Designing a minibinder for the flagellar assembly factor FliW

The target was FliW, a bacterial protein involved in flagellar assembly. Its site combined a hydrophobic patch with loops rich in acidic residues, and the binder, a helical protein of 74 residues, faced it with helices 1 and 3.

Target sequence: MKLVSRQFGEVDYVEENILHFSAGLIGFETFQRYLLINSDEEIFYWLVSVDEPEIVFPIFPVKLLQSEYPAVENSEEFAIVRLAKEPSDITVNLKAPLYVNMQEKKGFQKILDSDIFPIDYKLFIQEEG

Starting binder: SLQARVKRLQRRVEAGASPEEIEEMLEEADELLEEAEEEIEEAEESGDEARLYILKMMKGLLFILRRVLRRMRQ

Folding the sequences together gives this model.
Amino acid sequence: MKLVSRQFGEVDYVEENILHFSAGLIGFETFQRYLLINSDEEIFYWLVSVDEPEIVFPIFPVKLLQSEYPAVENSEEFAIVRLAKEPSDITVNLKAPLYVNMQEKKGFQKILDSDIFPIDYKLFIQEEG
Amino acid sequence: SLQARVKRLQRRVEAGASPEEIEEMLEEADELLEEAEEEIEEAEESGDEARLYILKMMKGLLFILRRVLRRMRQ
């Protein structure tokens, strides 16, 4: 099977590559079938709708940003990235993560109960030395 | 490429590191940061705005990875 998009060109995949978000993503609930693209030449992971390939979400692993974060068994946590004109203005949504079970090829998005997680966490905070 | 090397370091950090690997990975992160700084200077001189954007993101990612590794060392 082939996915064709302006961003990724032609991407070959098999049914076993498809991640199933049965409830969809917030604001995109009718799109449930996604590919996760993670190449050596990309900074972000990309979640791409197979049914509408122009619908894409850059995502970033939360475990690189938070040492303690609400976990789901056998799942990895990703935050949706909000791109910006300047790299320093790029943010990630820590309030509404994606939980992805890579073995079962299932995922879901959850709005966390805690108020300590912002929707606009600055991804690239420069280190002070 | 620099991007590919940074991404591979990221994957090693995501997979977890043994105590023996952490110091090696911290040295690699520092080397990649130096290379990123050199490439940023080149991109600024040449006016390559697209490349400069990517390099600044790579630098930011390396700071994240180094912070994670330092936490794991403790």

Every structure and every effect on binding described here was computed, and none was measured. Each design was made from the best sequence so far, called the parent sequence, and compared with it. Substituted residues are always the binder's, and the partners they touch are FliW's.

1. We begin with Gln3Lys + Val68Ala. Gln3 grazed Asp40 and Glu41, while Val68 rested on Leu64. Predicted binding improved, and this became the parent sequence. Lys3 hydrogen-bonded to the Glu41 backbone and lay against Ile43. Ala68 nearly lost Leu64, but binder Val13 and Arg71 now reached it. A positive charge plausibly suited the acidic loop, though neither substitution was tested alone.

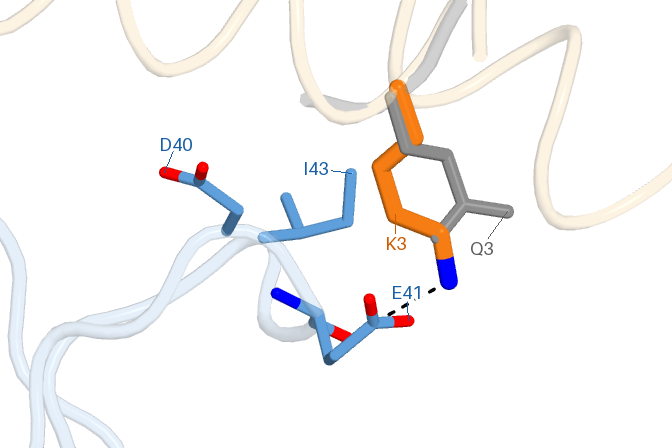
Gln3Lys beside FliW Asp40, Glu41 and Ile43, with the old side chain gray, the new one orange and target residues blue. Dashes in these pictures mark polar contacts in a single prediction; the text follows the consensus of the predictions, so the two can differ.

2. Next came Lys3Tyr + Gly60Val + Arg70Tyr. Lys3 held the Glu41 backbone, Gly60 skimmed Phe124, and Arg70 formed a salt bridge with Glu128. Predicted binding was greatly reduced. Tyr3 touched Glu41 without the hydrogen bond, Val60 met Leu123 and Phe124, and Tyr70 had no stable partner. Removing positive charges near acidic loops may have been costly.

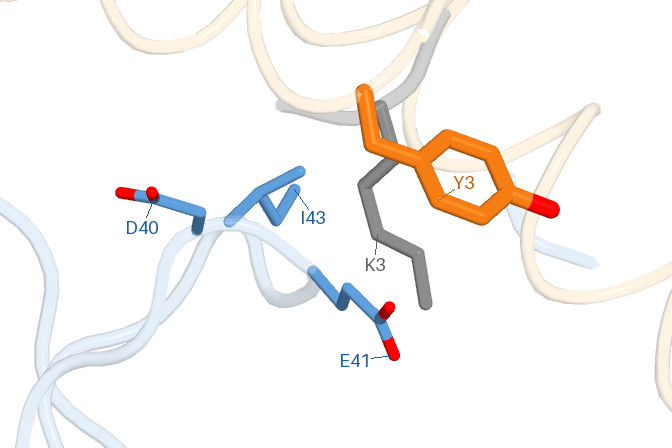
Lys3Tyr beside FliW Asp40, Glu41 and Ile43.

3. In Gln10Trp + Phe63Asn + Arg67Phe, the original residues contacted Leu64, Glu127 and Glu128, respectively. The result was a large reduction in predicted binding. Trp10 spread across Tyr45, Phe60, Pro61 and Leu64, but Asn63 disengaged, Phe67 traded a salt bridge for contact with Glu127, and binder Lys3 lost Glu41. The added aromatic surface apparently could not offset these losses.

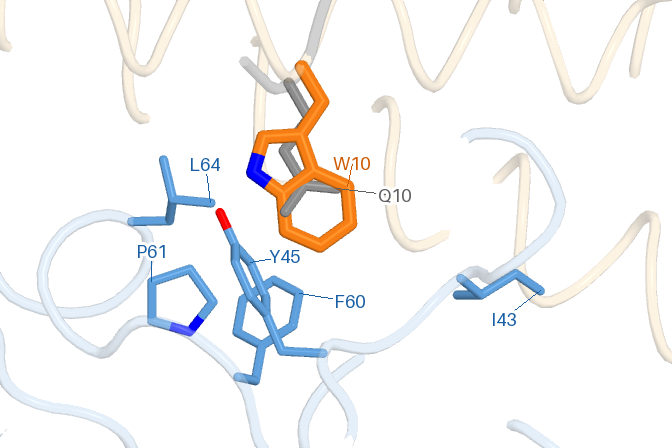
Gln10Trp among FliW Tyr45, Phe60, Pro61 and Leu64.

4. Ala4Glu + Arg11Val + Glu14Asp altered helix 1. Ala4 touched Asp40, Arg11 bonded to Asp40 and the Asn38 backbone, and Glu14 hydrogen-bonded to Tyr45. Predicted binding was sharply reduced. Those bonds vanished, and although Asp14 paired with Lys63, it sat near Glu76, just as Glu4 sat near Glu41. Charge repulsion probably compounded the damage.

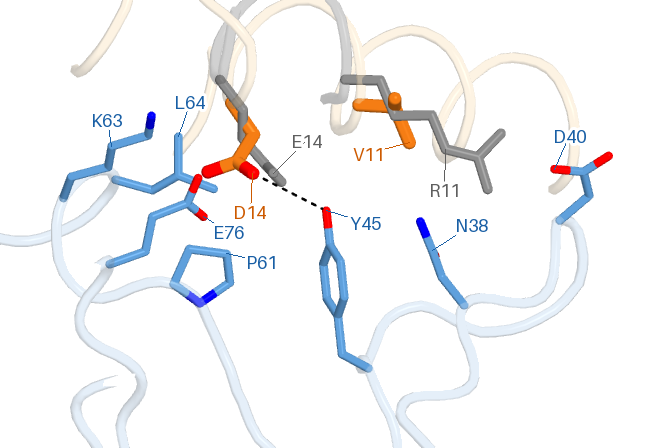
Glu14Asp and Arg11Val with FliW Asn38, Asp40, Tyr45, Lys63 and Glu76.

5. Now consider Lys7Arg + Ser18Thr + Met58Leu. Lys7 bonded to Asn38 and the backbones of Glu42 and Ile43, Ser18 had no partner, and Met58 brushed Ile43. This design improved predicted binding and was carried forward. Arg7 kept the Asn38 and Glu42 bonds, Thr18 stayed free, and Leu58 settled against Ile43. That closer hydrophobic fit may have contributed.

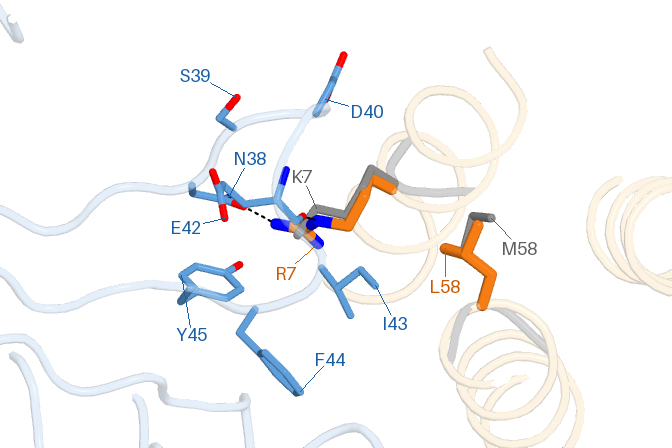
Lys7Arg and Met58Leu with FliW Asn38, Glu42 and Ile43.

6. Gln10Trp + Lys56Ile replaced residues lying against Leu64 and Pro87, respectively. Predicted binding was greatly reduced. The binder could not be placed reliably, so contacts offered no explanation. Trp10, shared with design 3, was a suspect, but was never tried alone.

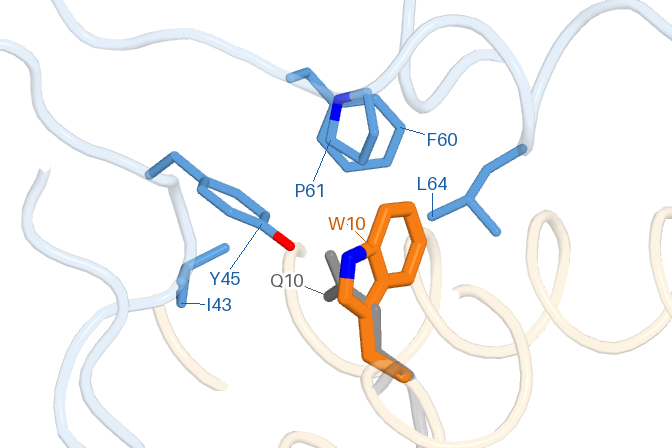
Gln10Trp, laid onto the parent sequence's pose, near FliW Tyr45, Phe60 and Leu64.

7. Then came Arg7Tyr + Arg66Met + Arg71Asp. Arg7 bonded to Asn38 and Glu42, Arg66 grazed Glu128, and Arg71 held the Leu64 backbone. A steep reduction in predicted binding followed. Tyr7 lay along the loop without hydrogen bonds, Met66 was free, and Asp71 touched Ser67. Binder Arg8 and Arg11 also lost their salt bridges to Asp40, suggesting a poorer charge match.

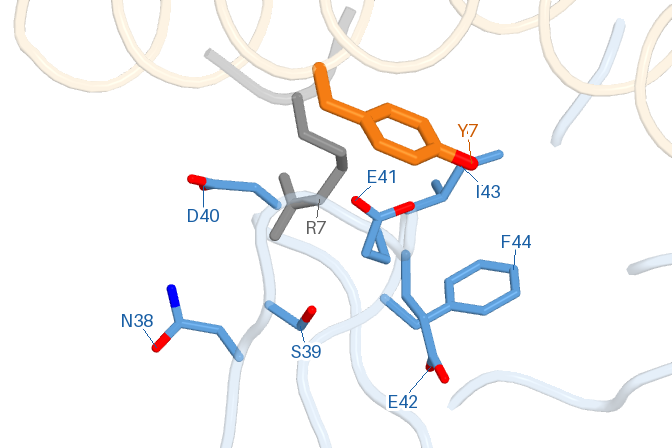
Arg7Tyr along the FliW loop from Asn38 to Phe44.

8. Tyr53Ala + Phe63Arg + Leu65Lys changed helix 3. Tyr53 bonded to the Ala84 backbone and covered Lys85 through Pro87, Phe63 leaned on Gln126 and Glu127, and Leu65 touched Leu64. Predicted binding was severely reduced. No dependable arrangement of the complex emerged, perhaps because so much nonpolar surface disappeared at once.

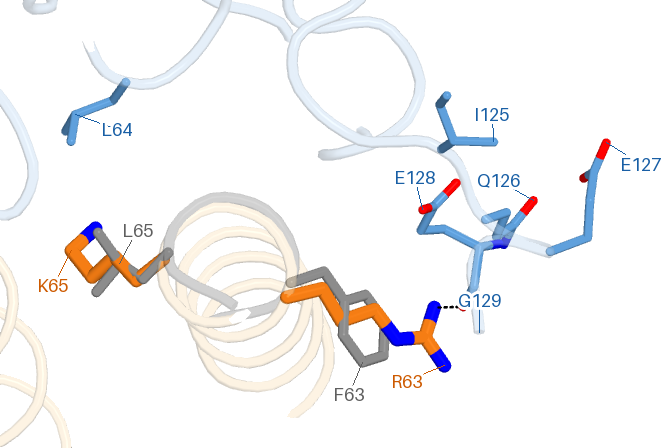
Phe63Arg and Leu65Lys with FliW Leu64, Gln126 and Glu127.

9. Before Tyr53Ser + Lys59Arg + Ile64Val, Tyr53 covered the Pro87 loop, Lys59 was free, and Ile64 nestled among Phe60, Leu64, Leu65, Leu123 and Phe124. Predicted binding was essentially unchanged, and the parent sequence stayed. Ser53 only skimmed its loop, Arg59 brushed Gln126, and Val64 lost Leu123 and Phe124. The lost contacts seemed dispensable, at least in this combination.

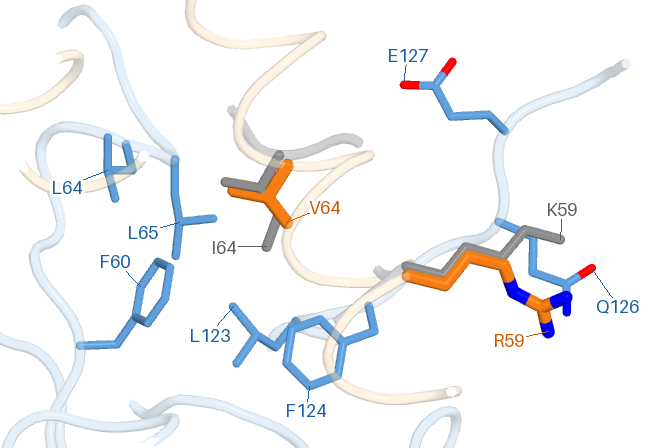
Ile64Val and Lys59Arg with FliW Phe60, Leu123, Phe124 and Gln126.

10. With Leu65Phe + Arg67Ile + Arg71Asn, we reach the end of helix 3, where Leu65 and Arg71 contacted Leu64 and Arg67 grazed Glu128. These substitutions left predicted binding about the same. Phe65 hardly reached Leu64, and the other two had no lasting partners, so this end probably contributed little.

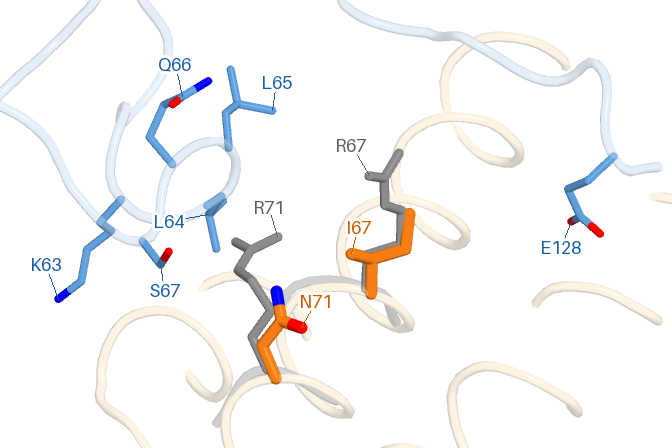
Arg71Asn and Arg67Ile near FliW Leu64, Ser67 and Glu128.

11. Ala4Ser + Ser46Ala + Lys59Arg followed. Ala4 brushed Asp40, and the others made no regular contact. Predicted binding improved, giving a new parent sequence. Ser4 grazed Asp40 and Glu41, Ala46 remained free, and Arg59 hydrogen-bonded to Gln126. That bond offered a possible explanation, but its effect was not isolated.

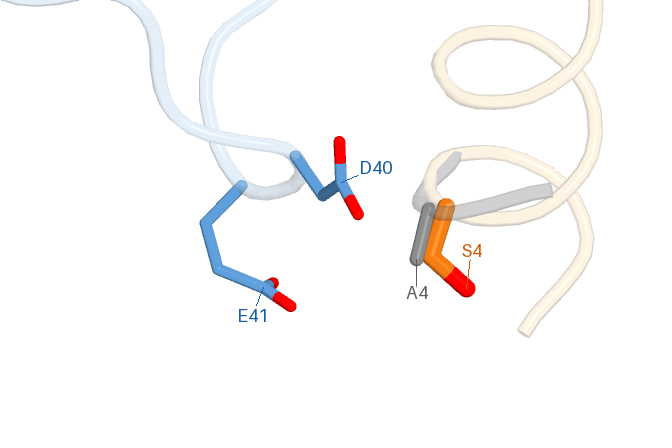
Ala4Ser beside FliW Asp40 and Glu41.

12. Leu61Val + Ile64Met involved the hydrophobic patch, where Leu61 touched Phe60 and Ile64 stretched from Phe60 to Phe124. Predicted binding was strongly reduced. Val61 met Phe124 instead of Phe60, Met64 lost Leu123 and Phe124, and binder Arg59 lost its Gln126 bond. Since Val64 had shed the same contacts harmlessly in design 9, the shorter residue at 61 or methionine's shape seemed likelier causes.

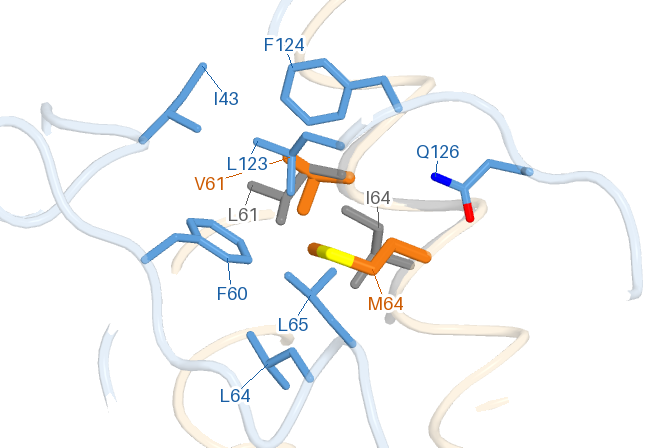
Ile64Met and Leu61Val with FliW Phe60, Leu64, Leu123 and Phe124.

13. In Tyr53Glu + Gly60Tyr + Phe63Leu, Tyr53 had covered the Pro87 loop, Gly60 had skimmed Phe124 and Gln126, and Phe63 had touched Gln126 and Glu127. The reduction in predicted binding was large. Glu53 and Leu63 disengaged, while Tyr60 bonded to Gln126 in place of binder Arg59. An acid near FliW's Glu86, bulk at position 60, or the missing Phe63 ring could each have hurt.

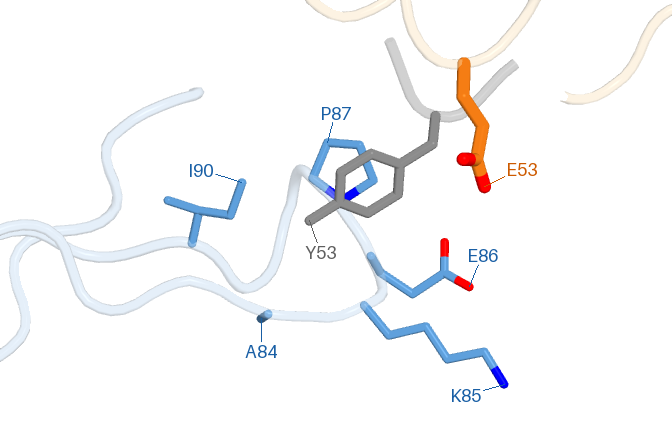
Tyr53Glu beside FliW Ala84, Lys85, Glu86 and Pro87.

14. Next was Arg7His + Lys56Leu + Leu65Val. Arg7 gripped the Asp40 loop, Lys56 touched Pro87 and bonded through its backbone to Gln126, and Leu65 met Leu64. Predicted binding was greatly reduced. His7 still hydrogen-bonded to the loop, Leu56 kept only Pro87, and Val65 lost contact. With much of the interface preserved, the loss of positive charge was a plausible cause.

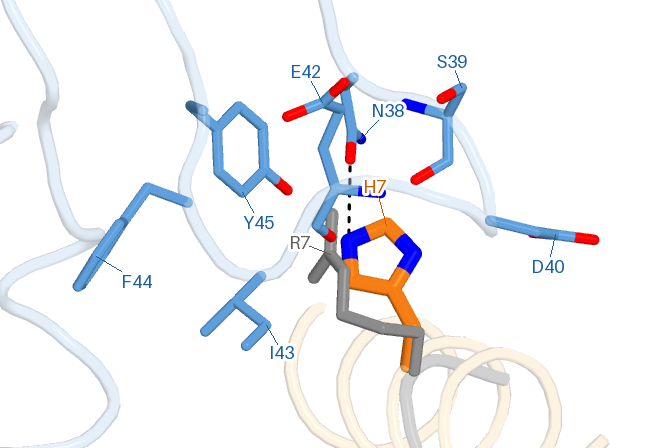
Arg7His with FliW Asn38, Ser39, Asp40 and Glu42.

15. Arg7Lys + Leu65Ile again changed residues touching the Asp40 loop and Leu64. Predicted binding remained about the same. Lys7 bonded to the Glu42 and Ile43 backbones, while Ile65 lost Leu64 and binder Ala68 gained it. Either long, positive side chain appeared to serve at position 7.

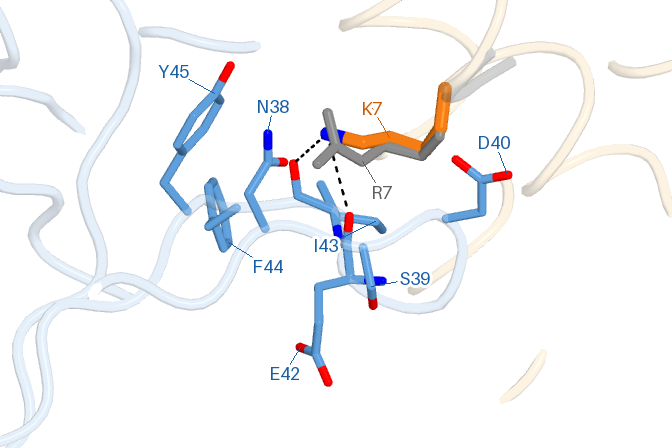
Arg7Lys with FliW Asp40, Glu42 and Ile43.

16. Ser4Ala + Arg7Lys + Arg59Lys restored three starting residues. Ser4 grazed the Asp40 loop, Arg7 bonded to it, and Arg59 held Gln126. There was no appreciable change in predicted binding. Ala4 brushed Asp40, Lys7 bonded to the loop backbone, and Lys59 scarcely reached Gln126. This cast doubt on the Arg59 bond as the explanation for design 11.

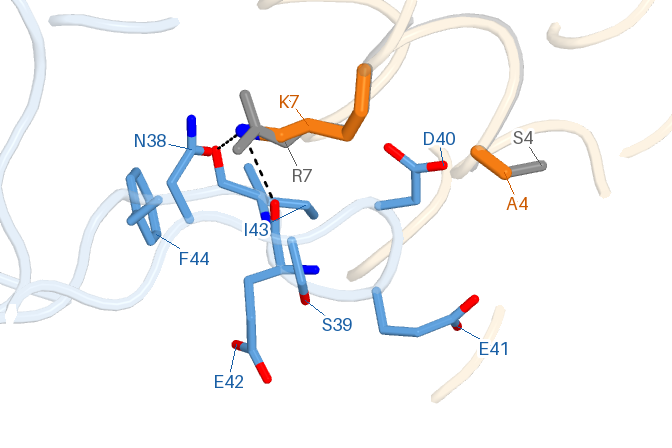
Arg7Lys and Ser4Ala with FliW Asp40, Glu41, Glu42 and Ile43.

17. Tyr53Phe + Arg59Gln + Leu61Tyr replaced partners of the Ala84 backbone, Gln126 and Phe60, respectively. Predicted binding was heavily reduced. Phe53 still covered its loop but lacked the hydroxyl for bonding, and Gln59 only grazed Gln126. Tyr61 touched Phe60 and Phe124 and bonded to the Ile43 backbone, while binder Met57 lost Phe44. A larger, more polar residue may have fitted this hydrophobic patch poorly.

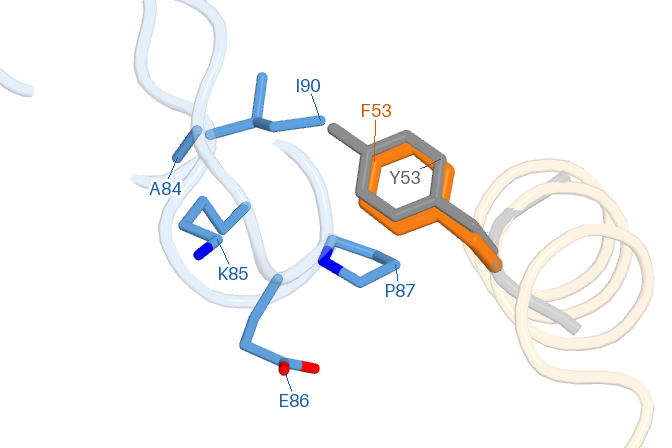
Tyr53Phe beside FliW Ala84, Lys85, Glu86 and Pro87.

18. In Leu65Ile + Arg66His, Leu65 had rested on Leu64 and Arg66 had been free. Predicted binding was effectively unchanged. Neither new residue held a contact, and binder Ala68 again met Leu64, consistent with a tolerant edge of the interface.

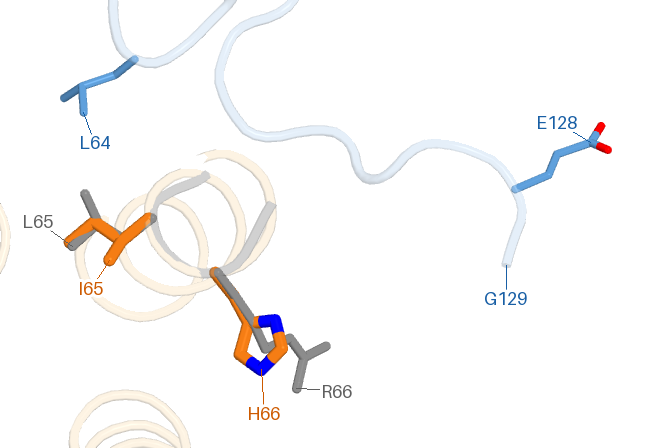
Arg66His and Leu65Ile near FliW Leu64, Glu128 and Gly129.

The best overall was design 11, carrying Gln3Lys + Ala4Ser + Lys7Arg + Ser18Thr + Ser46Ala + Met58Leu + Lys59Arg + Val68Ala. Its predicted binding was greatly improved over the start, and its interface was modelled with confidence.

Final binder: SLKSRVRRLQRRVEAGATPEEIEEMLEEADELLEEAEEEIEEAEEAGDEARLYILKMLRGLLFILRRALRRMRQ

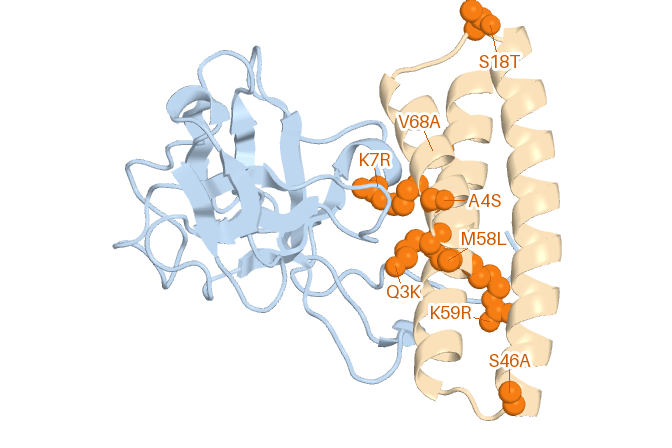
The final complex, with FliW pale blue, the binder pale orange and side chains that differ from the start as orange spheres.

So what did FliW want? On helix 1, the predictions favored positive, hydrogen-bonding side chains facing the Asp40 loop: Lys3, arginine or lysine at 7, and Arg11, with Glu14 reaching the target's Tyr45. On helix 3, they favored aliphatic residues against the hydrophobic patch, namely Met57, Leu58, Leu61 and isoleucine or valine at 64, flanked by Lys56 and Phe63. Binder Tyr53 covered the Pro87 loop, although serine was tolerated in one combination, and position 65 accepted isoleucine or phenylalanine.

Because substitutions came in groups, the cautions remain inferences. The predictions favored keeping binder position 60 small, avoiding tryptophan at 10, preserving leucine's shape at 61, and neither adding acids nor removing positive charge opposite FliW's Asp40 loop.